The target is a bacterial reactive intermediate/imine deaminase: MSKKIEINTSDAPSAIGAYSQAVKVRDFIFISGQIPLNPKTMQVVGDSIKDQISQVLKNINSIAMASDANINDCIKITVYLTDLDCFQDVNIAMGSFFKKPYPARAAVEVSKLPKDVKIEMDAILYVGD

The starting design is a 72-residue minibinder: GDGDDGDDEELSEEDQEILQEAMEQLREAEEARDAAAAQKIIADFVAKYPEKPNLVEWFNLLADIYLEPLKR

Structure prediction before any mutation:
Amino acid sequence: MSKKIEINTSDAPSAIGAYSQAVKVRDFIFISGQIPLNPKTMQVVGDSIKDQISQVLKNINSIAMASDANINDCIKITVYLTDLDCFQDVNIAMGSFFKKPYPARAAVEVSKLPKDVKIEMDAILYVGD
Amino acid sequence: GDGDDGDDEELSEEDQEILQEAMEQLREAEEARDAAAAQKIIADFVAKYPEKPNLVEWFNLLADIYLEPLKR
């Protein structure tokens, strides 16, 4: 198994706990679940699902860019929602933001997310040729 | 009518297509590192759809993600 390398940037929310913002192994990058925190204030950006989706995507992209990748290198995204009725908003955001082919995706409803946010996403990126 | 109205409703399929095309243009400007083109695309979009606040809200939120790399 290749040595894992930590990815860390101040442009995304600091890891507060026993996890890294992301780790890279070979050509794969595993991004920890992102919640809609503003990386400078560490506060949730607001109550709107649209605001929260936007900030989650920003956080993922910031972490990707810290490893010389970008969010369009995503091959898998898992979406966690506290209300699956918001899935259509995720679909609008992903369909408008990502270049085809879209990443593989799962979306599930969960009872609760950290800091009572409405959405969390994790991502796997591939940066090989 | 496909049920679109401006009261924080979901985007219509037509509005989603408008959004997708605008984001494609922004992605091209970002890839070219052309900040002036990106700013013009944003200004033109906001000016074109003043009566579609939900569409403009989505656009501004998603466009800001592409603008961050250009500011660096």
């Amino acid at each position: 198994m290749s040595k894992k390398i930590e990815i860390n940037t101040s442009d995304a929310p600091s890891a507060i706990g026993a996890y890294s913002q992301a780790v890279k192994v070979r050509d794969f990058i595993f991004i920890s679940g992102q919640i809609p925190l503003n990386p400078k204030t560490m506060q949730v950006v607001g109550d709107s699902i649209k605001d929260q989706i936007s900030q989650v995507l920003k956080n993922i992209n910031s972490i990707a860019m810290a490893s010389d990748a970008n969010i369009n290198d995503c091959i898998k995204i898992t979406v966690y929602l506290t209300d699956l009725d918001c899935f259509q908003d995720v679909n609008i955001a992903m369909g408008s933001f990502f270049k085809k082919p879209y990443p593989a995706r799962a979306a599930v409803e969960v009872s609760k997310l950290p800091k009572d946010v409405k959405i969390e996403m994790d991502a796997i990126l591939y940066v090989g040729d | 009518g496909d049920g679109d109205d401006g009261d924080d409703e979901e985007l219509s399929e037509e509005d989603q297509e408008i959004l997708q095309e605008a984001m494609e243009q922004l992605r091209e400007a970002e890839e070219a590192r052309d900040a002036a083109a990106a700013q013009k695309i944003i200004a033109d979009f906001v000016a074109k759809y003043p009566e579609k606040p939900n569409l403009v809200e989505w656009f501004n939120l998603l466009a800001d993600i592409y603008l961050e790399p250009l500011k660096r």

The site is a largely helical face of the target, with Lys50, Asp51, Ser54, Leu57, Lys58 and Met65 along one side and Ile92, Ala93, Ser96 and Phe97 along the other. Binder helix 3 reaches both sides, while helix 1 runs along the second. All structures and binding effects here are computed, and none has been tested by experiment. Each round modifies the current lead, initially the starting design, and is compared with it.

## Round 1

The binder replacements are Ala43→Glu/Asn54→Ser/Asn60→Glu. Only Asn54 has a steady contact, a hydrogen bond to target Lys50. With these in place, predicted binding stays about level, and the lead is unchanged. Serine keeps the bond, so either small polar side chain seems adequate.

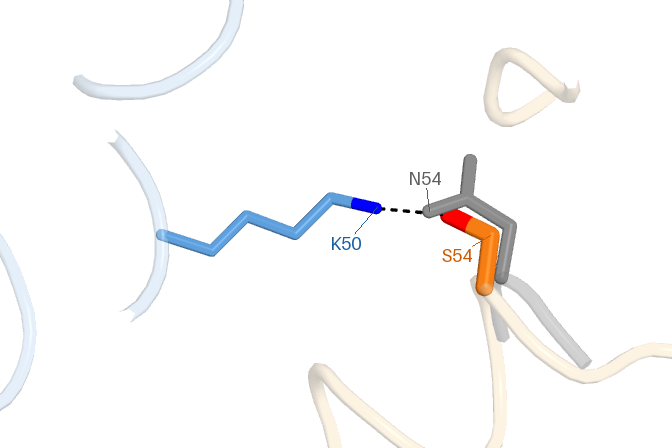
Asn54→Ser beside target Lys50, with the old side chain gray, the new one orange and target residues blue, as in all close-ups. Only one of the repeated predictions is pictured each time, with dashes for its possible hydrogen bonds; the description keeps to bonds found in a majority of the models.

## Round 2

Leu19→Asn/Met23→Ser changes two helix 1 residues that rest against target Ser96. Predicted affinity is sharply reduced, and the pair is dropped. The model finds no reliable binding arrangement. Losing hydrophobic bulk may weaken the interface or the binder's own fold.

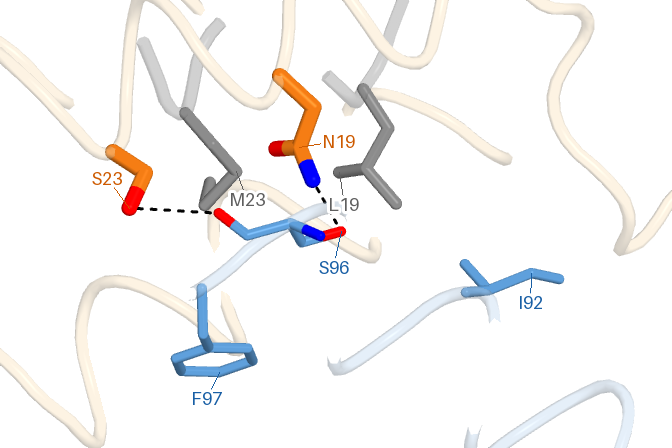
Leu19→Asn/Met23→Ser near target Ile92, Ser96 and Phe97.

## Round 3

In Glu51→Gly/Asn60→Leu/Tyr66→Glu, the only residue engaging the target is Tyr66, which lies against target Phe97 and hydrogen-bonds to its backbone. The predicted affinity class is essentially unaltered, so the lead stands. Glu66 only grazes Phe97, while binder Glu68 gains a salt bridge to target Lys58. The tyrosine's contacts appear dispensable, though compensation is possible.

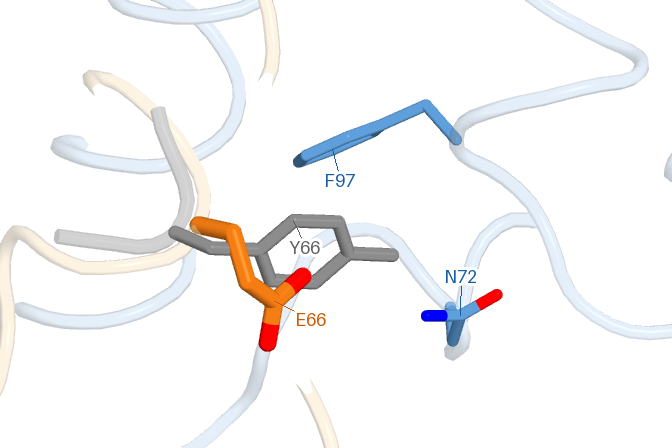
Tyr66→Glu near target Asn72 and Phe97.

## Round 4

Leu11→Gln/Arg72→Phe alters two loop residues: Leu11 touches target Ile92, and Arg72 just brushes target Met65. Modeled binding falls, and neither is kept. Both new side chains lack steady target contacts. Removing nonpolar cover from Ile92 is a plausible cost, but position 72 could contribute.

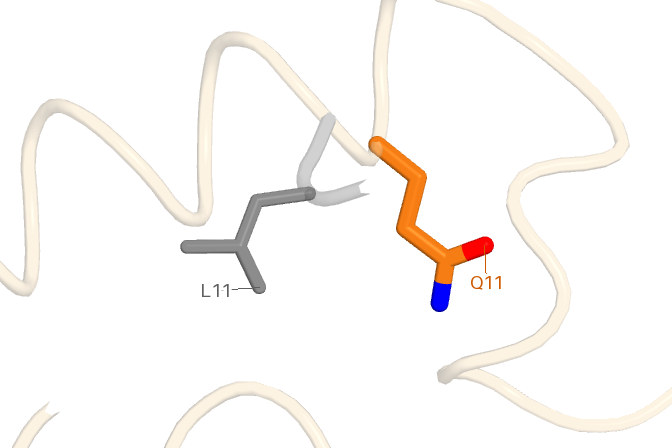
Leu11→Gln, with the old binder overlaid on the new pose and no target residue close enough to draw.

## Round 5

Leu19→Ile/Gln20→Asn returns to helix 1, where Leu19 meets target Ser96 and Gln20 meets target Gly95 and Ser96. Expected affinity is greatly reduced, and the lead stays. No dependable pose emerges. These replacements look conservative, but isoleucine branches close to the backbone and asparagine shortens the reach, so either could spoil a close fit.

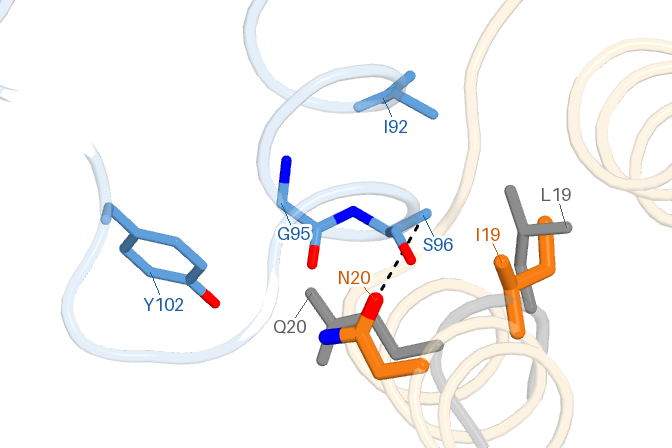
Leu19→Ile/Gln20→Asn near target Ile92, Gly95, Ser96 and Tyr102.

## Round 6

Trp58→Thr replaces the helix 3 ring that lies against target Lys50, Asp89, Ile92 and Ala93. Predicted affinity is severely compromised, and tryptophan stays. The complex can no longer be modeled with confidence. Because this replacement comes alone, the loss belongs to position 58: threonine is probably far too small to span both sides of the site.

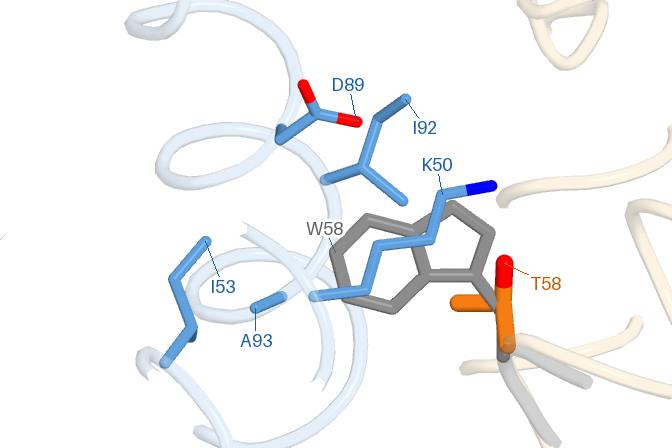
Trp58→Thr among target Lys50, Ile53, Asp89, Ile92 and Ala93.

## Round 7

Next is Leu62→Glu/Arg72→Asn. Leu62 sits on target Ala93, and Arg72 is at the fringe of target Met65. With these in place, predicted binding falls steeply, and both are discarded. There is no trustworthy pose to inspect. Burying a carboxylate in leucine's nonpolar surroundings would be costly, making Glu62 the likelier cause.

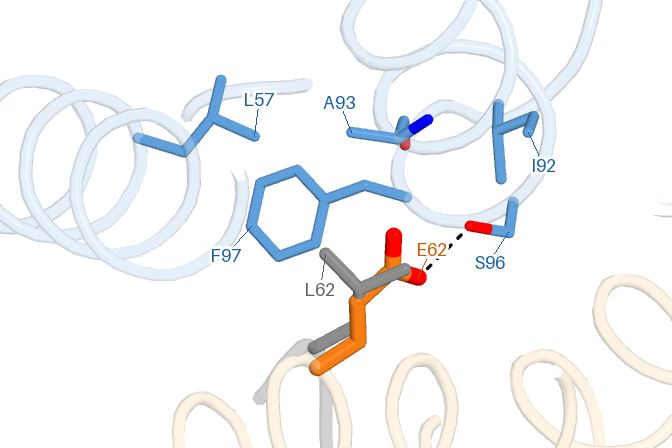
Leu62→Glu near target Leu57, Ile92, Ala93, Ser96 and Phe97.

## Round 8

Glu10→Leu/Gln16→Glu/Leu62→Glu changes residues that respectively skim target Gln88, touch target Ile92 and rest on target Ala93. Computed affinity is again much reduced, leaving the lead as it is. The binder finds no convincing placement. Seeing this with different companions strengthens the case against Glu62, without isolating it.

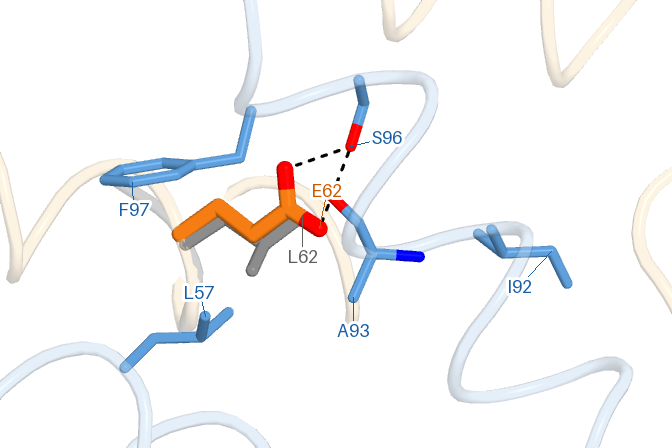
Leu62→Glu with target Leu57, Ile92, Ala93, Ser96 and Phe97 around it.

## Round 9

Leu61→Phe/Asp64→Leu alters the middle of helix 3. Leu61 contacts target Lys50 and Ser54, with a backbone hydrogen bond to the latter, and Asp64 forms a salt bridge with target Lys58. Predicted affinity is heavily compromised, so the pair is set aside. Phe61 keeps leucine's contacts and also reaches target Asp51, but Leu64 hardly meets Lys58. The missing charge pair, a crowded ring, or both may be responsible.

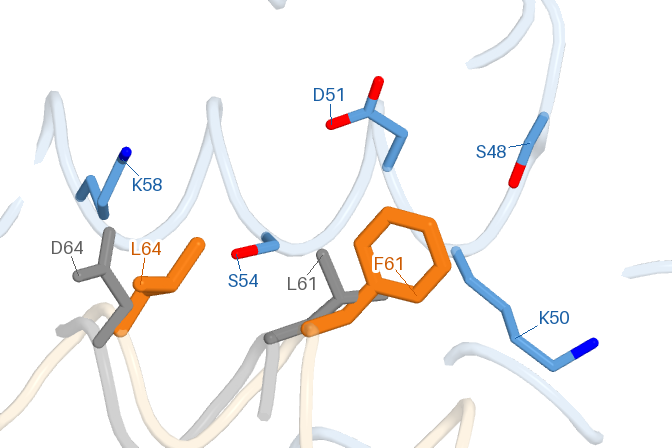
Leu61→Phe/Asp64→Leu near target Ser48, Lys50, Asp51, Ser54 and Lys58.

## Round 10

In Leu19→Ala/Ile65→Thr, the outgoing leucine touches target Ser96 and the isoleucine touches target Leu57, Lys58 and Phe97. Modeled binding falls, and the lead holds. Ala19 scarcely reaches Ser96, and Thr65 loses Leu57 while hydrogen-bonding to target Ser54. Salt bridges form and break elsewhere, but the new polar contacts apparently cannot make up for thinner nonpolar packing.

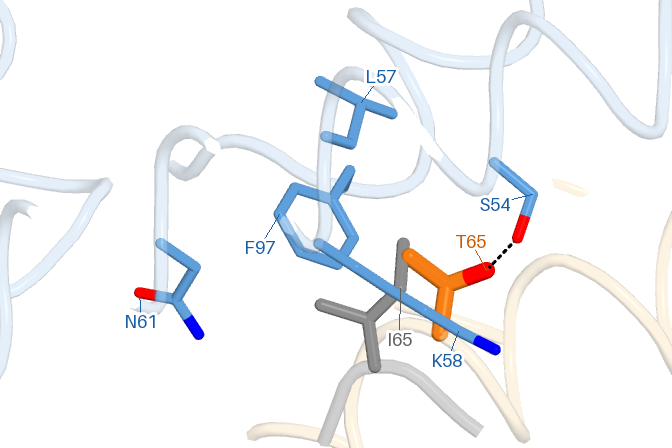
Ile65→Thr near target Ser54, Leu57, Lys58, Asn61 and Phe97.

## Round 11

Leu19→Phe/Arg72→Met changes the leucine on target Ser96 and the arginine grazing target Met65. Predicted affinity is strongly reduced, and neither replacement survives. No pose is credible. Smaller, polar, branched and aromatic residues at position 19 have now all accompanied losses, suggesting that leucine's shape matters, although none was tried alone.

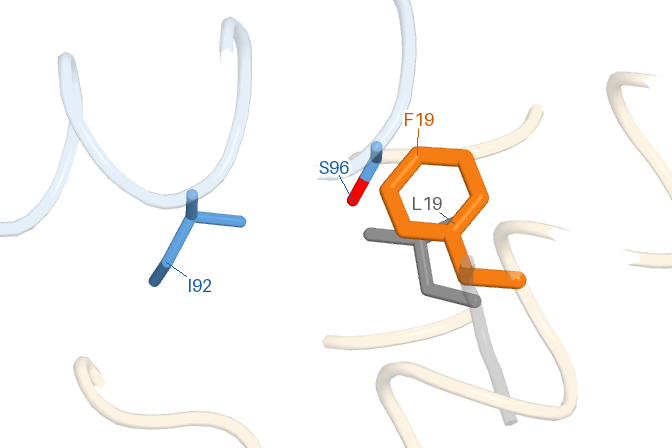
Leu19→Phe near target Ile92 and Ser96.

## Round 12

Leu11→Phe/Leu61→Ile replaces one leucine touching target Ile92 and another touching target Lys50 and Ser54. Expected affinity is compromised, and both leucines stay. The new residues keep those partners, but the backbone hydrogen bond to Ser54 disappears, and binder Gln16 trades packing on Ile92 for hydrogen bonds. The fit may have shifted, though the contacts give no clear explanation.

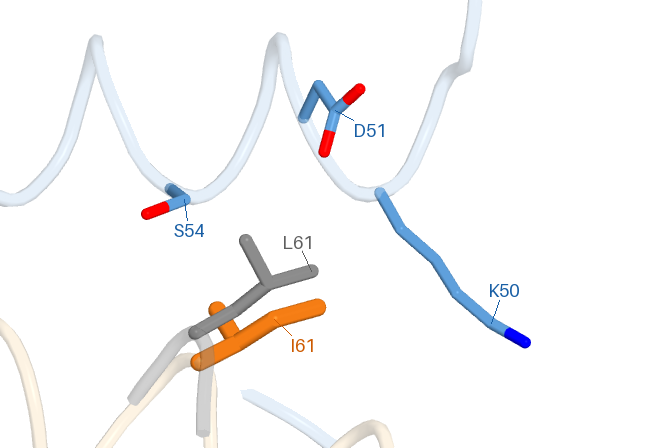
Leu61→Ile beside target Lys50, Asp51 and Ser54.

## Round 13

Asp7→Glu lengthens a loop residue with no steady target contact. With it in place, predicted binding stays roughly level, and it is not adopted. Glu7 is no more engaged, as might be expected when the charge is preserved outside the interface.

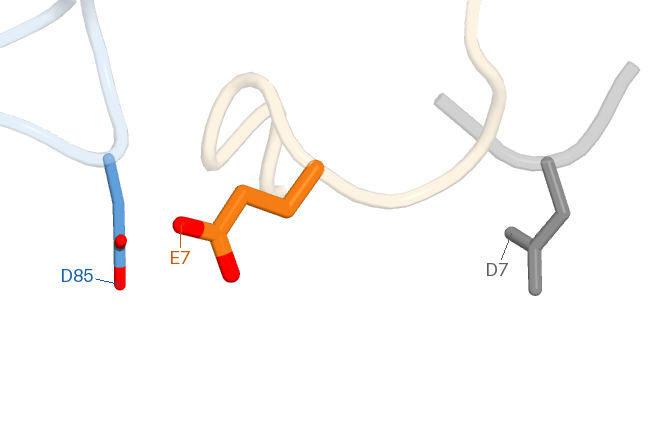
Asp7→Glu near target Asp85, with the old binder overlaid on the new pose.

## Round 14

Glu68→Met/Pro69→Asp changes the end of helix 3, where Glu68 has no steady partner and Pro69 touches target Met65. Predicted affinity is improved, and this design becomes the current lead. Met68 lies against target Lys58 and Ser62, and Asp69 hydrogen-bonds to target Asn61. Binder Glu31 also gains a salt bridge to target Lys99. Methionine's flexible nonpolar chain plausibly extends the interface, but the two replacements share the credit.

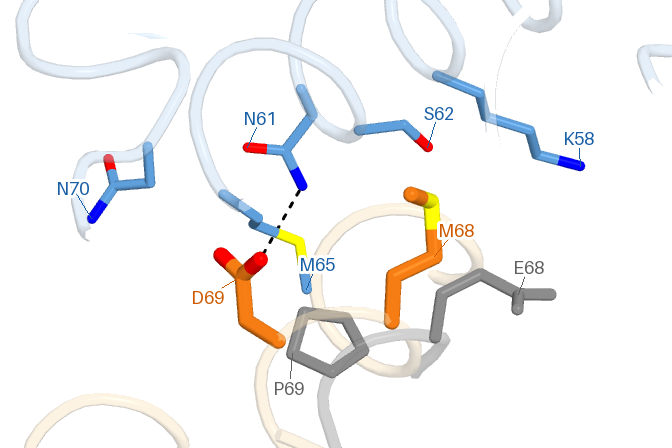
Glu68→Met/Pro69→Asp near target Lys58, Asn61, Ser62, Met65 and Asn70.

## Round 15

Glu31→Lys/Glu57→Tyr/Asp64→Glu changes acids paired with target Lys99, Lys50 and Lys58, respectively. Glu57 also sits near the like charge of target Asp51. The computed affinity class is about the same, so the round 14 design remains the lead. Lys31 loses its partner, Tyr57 packs against Lys50 and hydrogen-bonds to Asp51, and Glu64 keeps its salt bridge. Relieved repulsion may offset the lost charge pairs, or those pairs may contribute little.

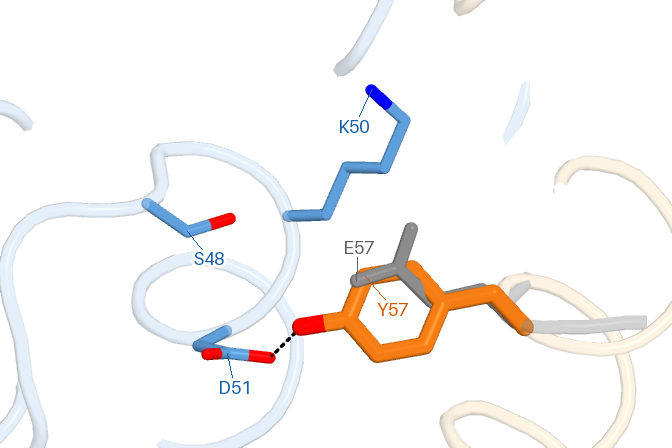
Glu57→Tyr near target Ser48, Lys50 and Asp51.

## Round 16

Ile65→Thr now comes alone, at a residue touching target Leu57, Asn61 and Phe97 in the current lead. Predicted binding falls, and isoleucine is retained. Thr65 contacts target Lys58, Asn61 and Phe97 but, as in round 10, misses Leu57. A hydroxyl probably suits this hydrophobic patch poorly.

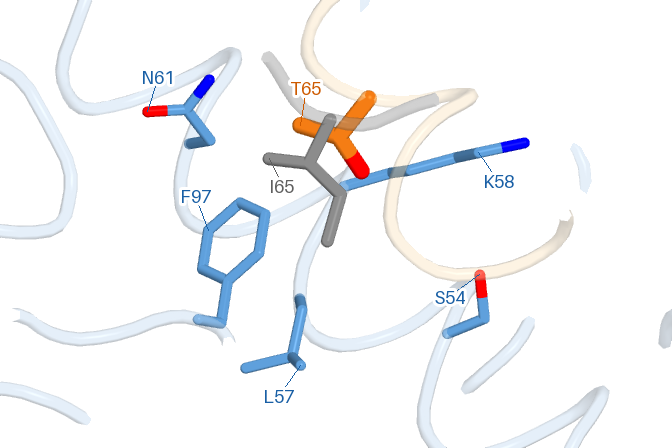
Ile65→Thr among target Ser54, Leu57, Lys58, Asn61 and Phe97.

## Round 17

Tyr66→Met replaces the ring that rests on target Phe97 and hydrogen-bonds to its backbone. Modeled affinity is improved, and Met66 joins the current lead. It keeps the packing without the hydrogen bond, and binder Leu62 now reaches Phe97 too. A flexible nonpolar chain may settle against the target's ring better than tyrosine, while offering contact that glutamate lacked in round 3.

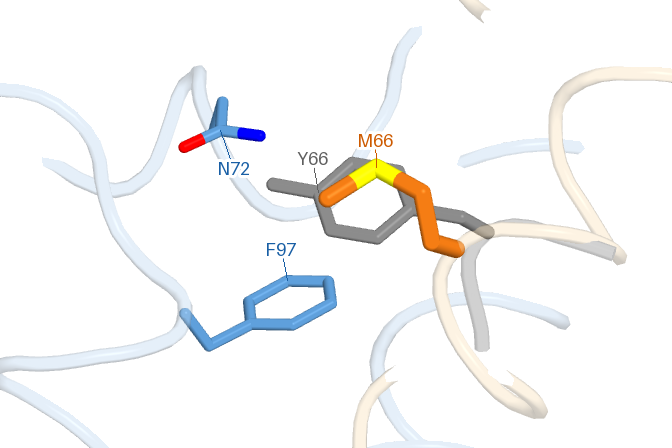
Tyr66→Met near target Asn72 and Phe97.

## Round 18

In Asp8→Asn/Ile65→Val/Asp69→Pro, Asp8 has no steady contact, Ile65 touches target Leu57, Lys58 and Phe97, and Asp69 hydrogen-bonds to target Asn61. The predicted affinity class is improved, and all three are carried forward. Val65 keeps isoleucine's partners and adds target Ser54, Pro69 returns to target Met65, and Asn8 stays unengaged.

No single replacement can be credited. Still, valine is about threonine's size, suggesting that polarity was the trouble in round 16. The gain without Asp69 also hints that Met68 mattered more in round 14.

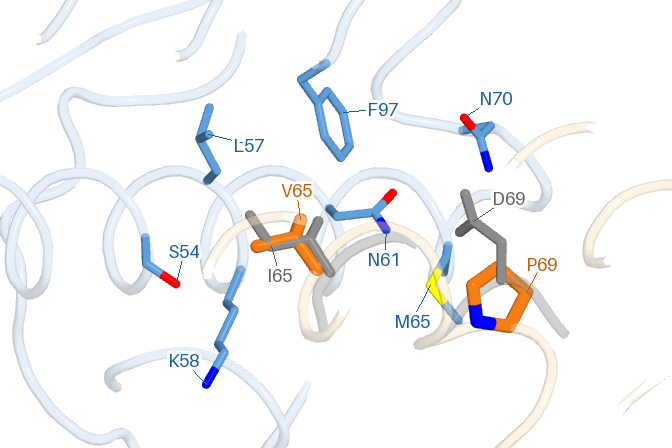
Ile65→Val/Asp69→Pro near target Ser54, Leu57, Lys58, Asn61, Met65, Asn70 and Phe97.

## Round 19

Gln20→Asp/Met66→His replaces the residues lying against target Gly95 and Ser96 and against target Phe97, respectively. With these in place, predicted binding falls sharply, and the lead is unchanged. Asp20 hydrogen-bonds to Ser96 but loses Gly95, while His66 still touches Phe97. Since position 66 tolerated glutamate earlier, polarity there is an incomplete explanation, and the shorter, charged Asp20 may account for much of the loss.

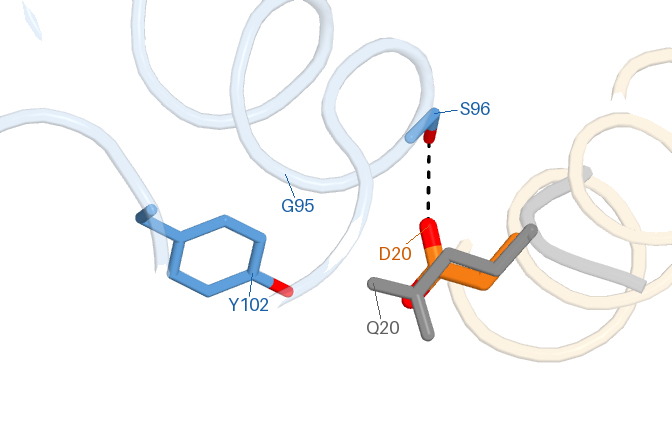
Gln20→Asp near target Gly95, Ser96 and Tyr102.

## What the predictions favor

The best design overall comes from round 18: GDGDDGDNEELSEEDQEILQEAMEQLREAEEARDAAAAQKIIADFVAKYPEKPNLVEWFNLLADVMLMPLKR

It differs from the start by Asp8→Asn/Ile65→Val/Tyr66→Met/Glu68→Met. Its interface is confidently modeled, and its predicted binding is far stronger.

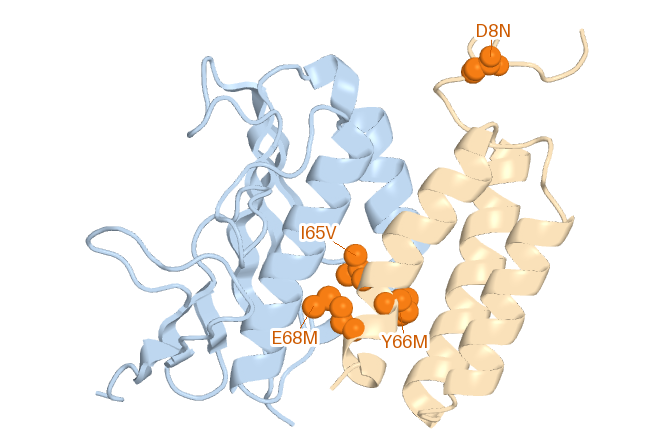
The final complex, with the target pale blue, the binder pale orange and side chains that differ from the start as orange spheres.

The predictions favor close nonpolar packing from binder helix 3. The clearest evidence supports a large ring, Trp58, between target Lys50 and Ile92, a nonpolar valine or isoleucine at position 65 against target Leu57 and Phe97, and a flexible Met66 on Phe97. Combined replacements also support Met68 along target Lys58 to Met65, Leu61 by target Ser54, and Leu62 on target Ala93. Beside target Ile92 to Ser96, the binder's Leu11, Leu19, Gln20 and Met23 seem best left as they are.

The polar rim looks more forgiving: binder position 54 accepts serine and position 57 tyrosine, though an acid at position 64 facing target Lys58 appears worth keeping. The models argue against shrinking Trp58, putting a charge at position 62 or a hydroxyl at 65, reshaping Leu19, shortening Gln20, and giving up snug packing for an extra hydrogen bond.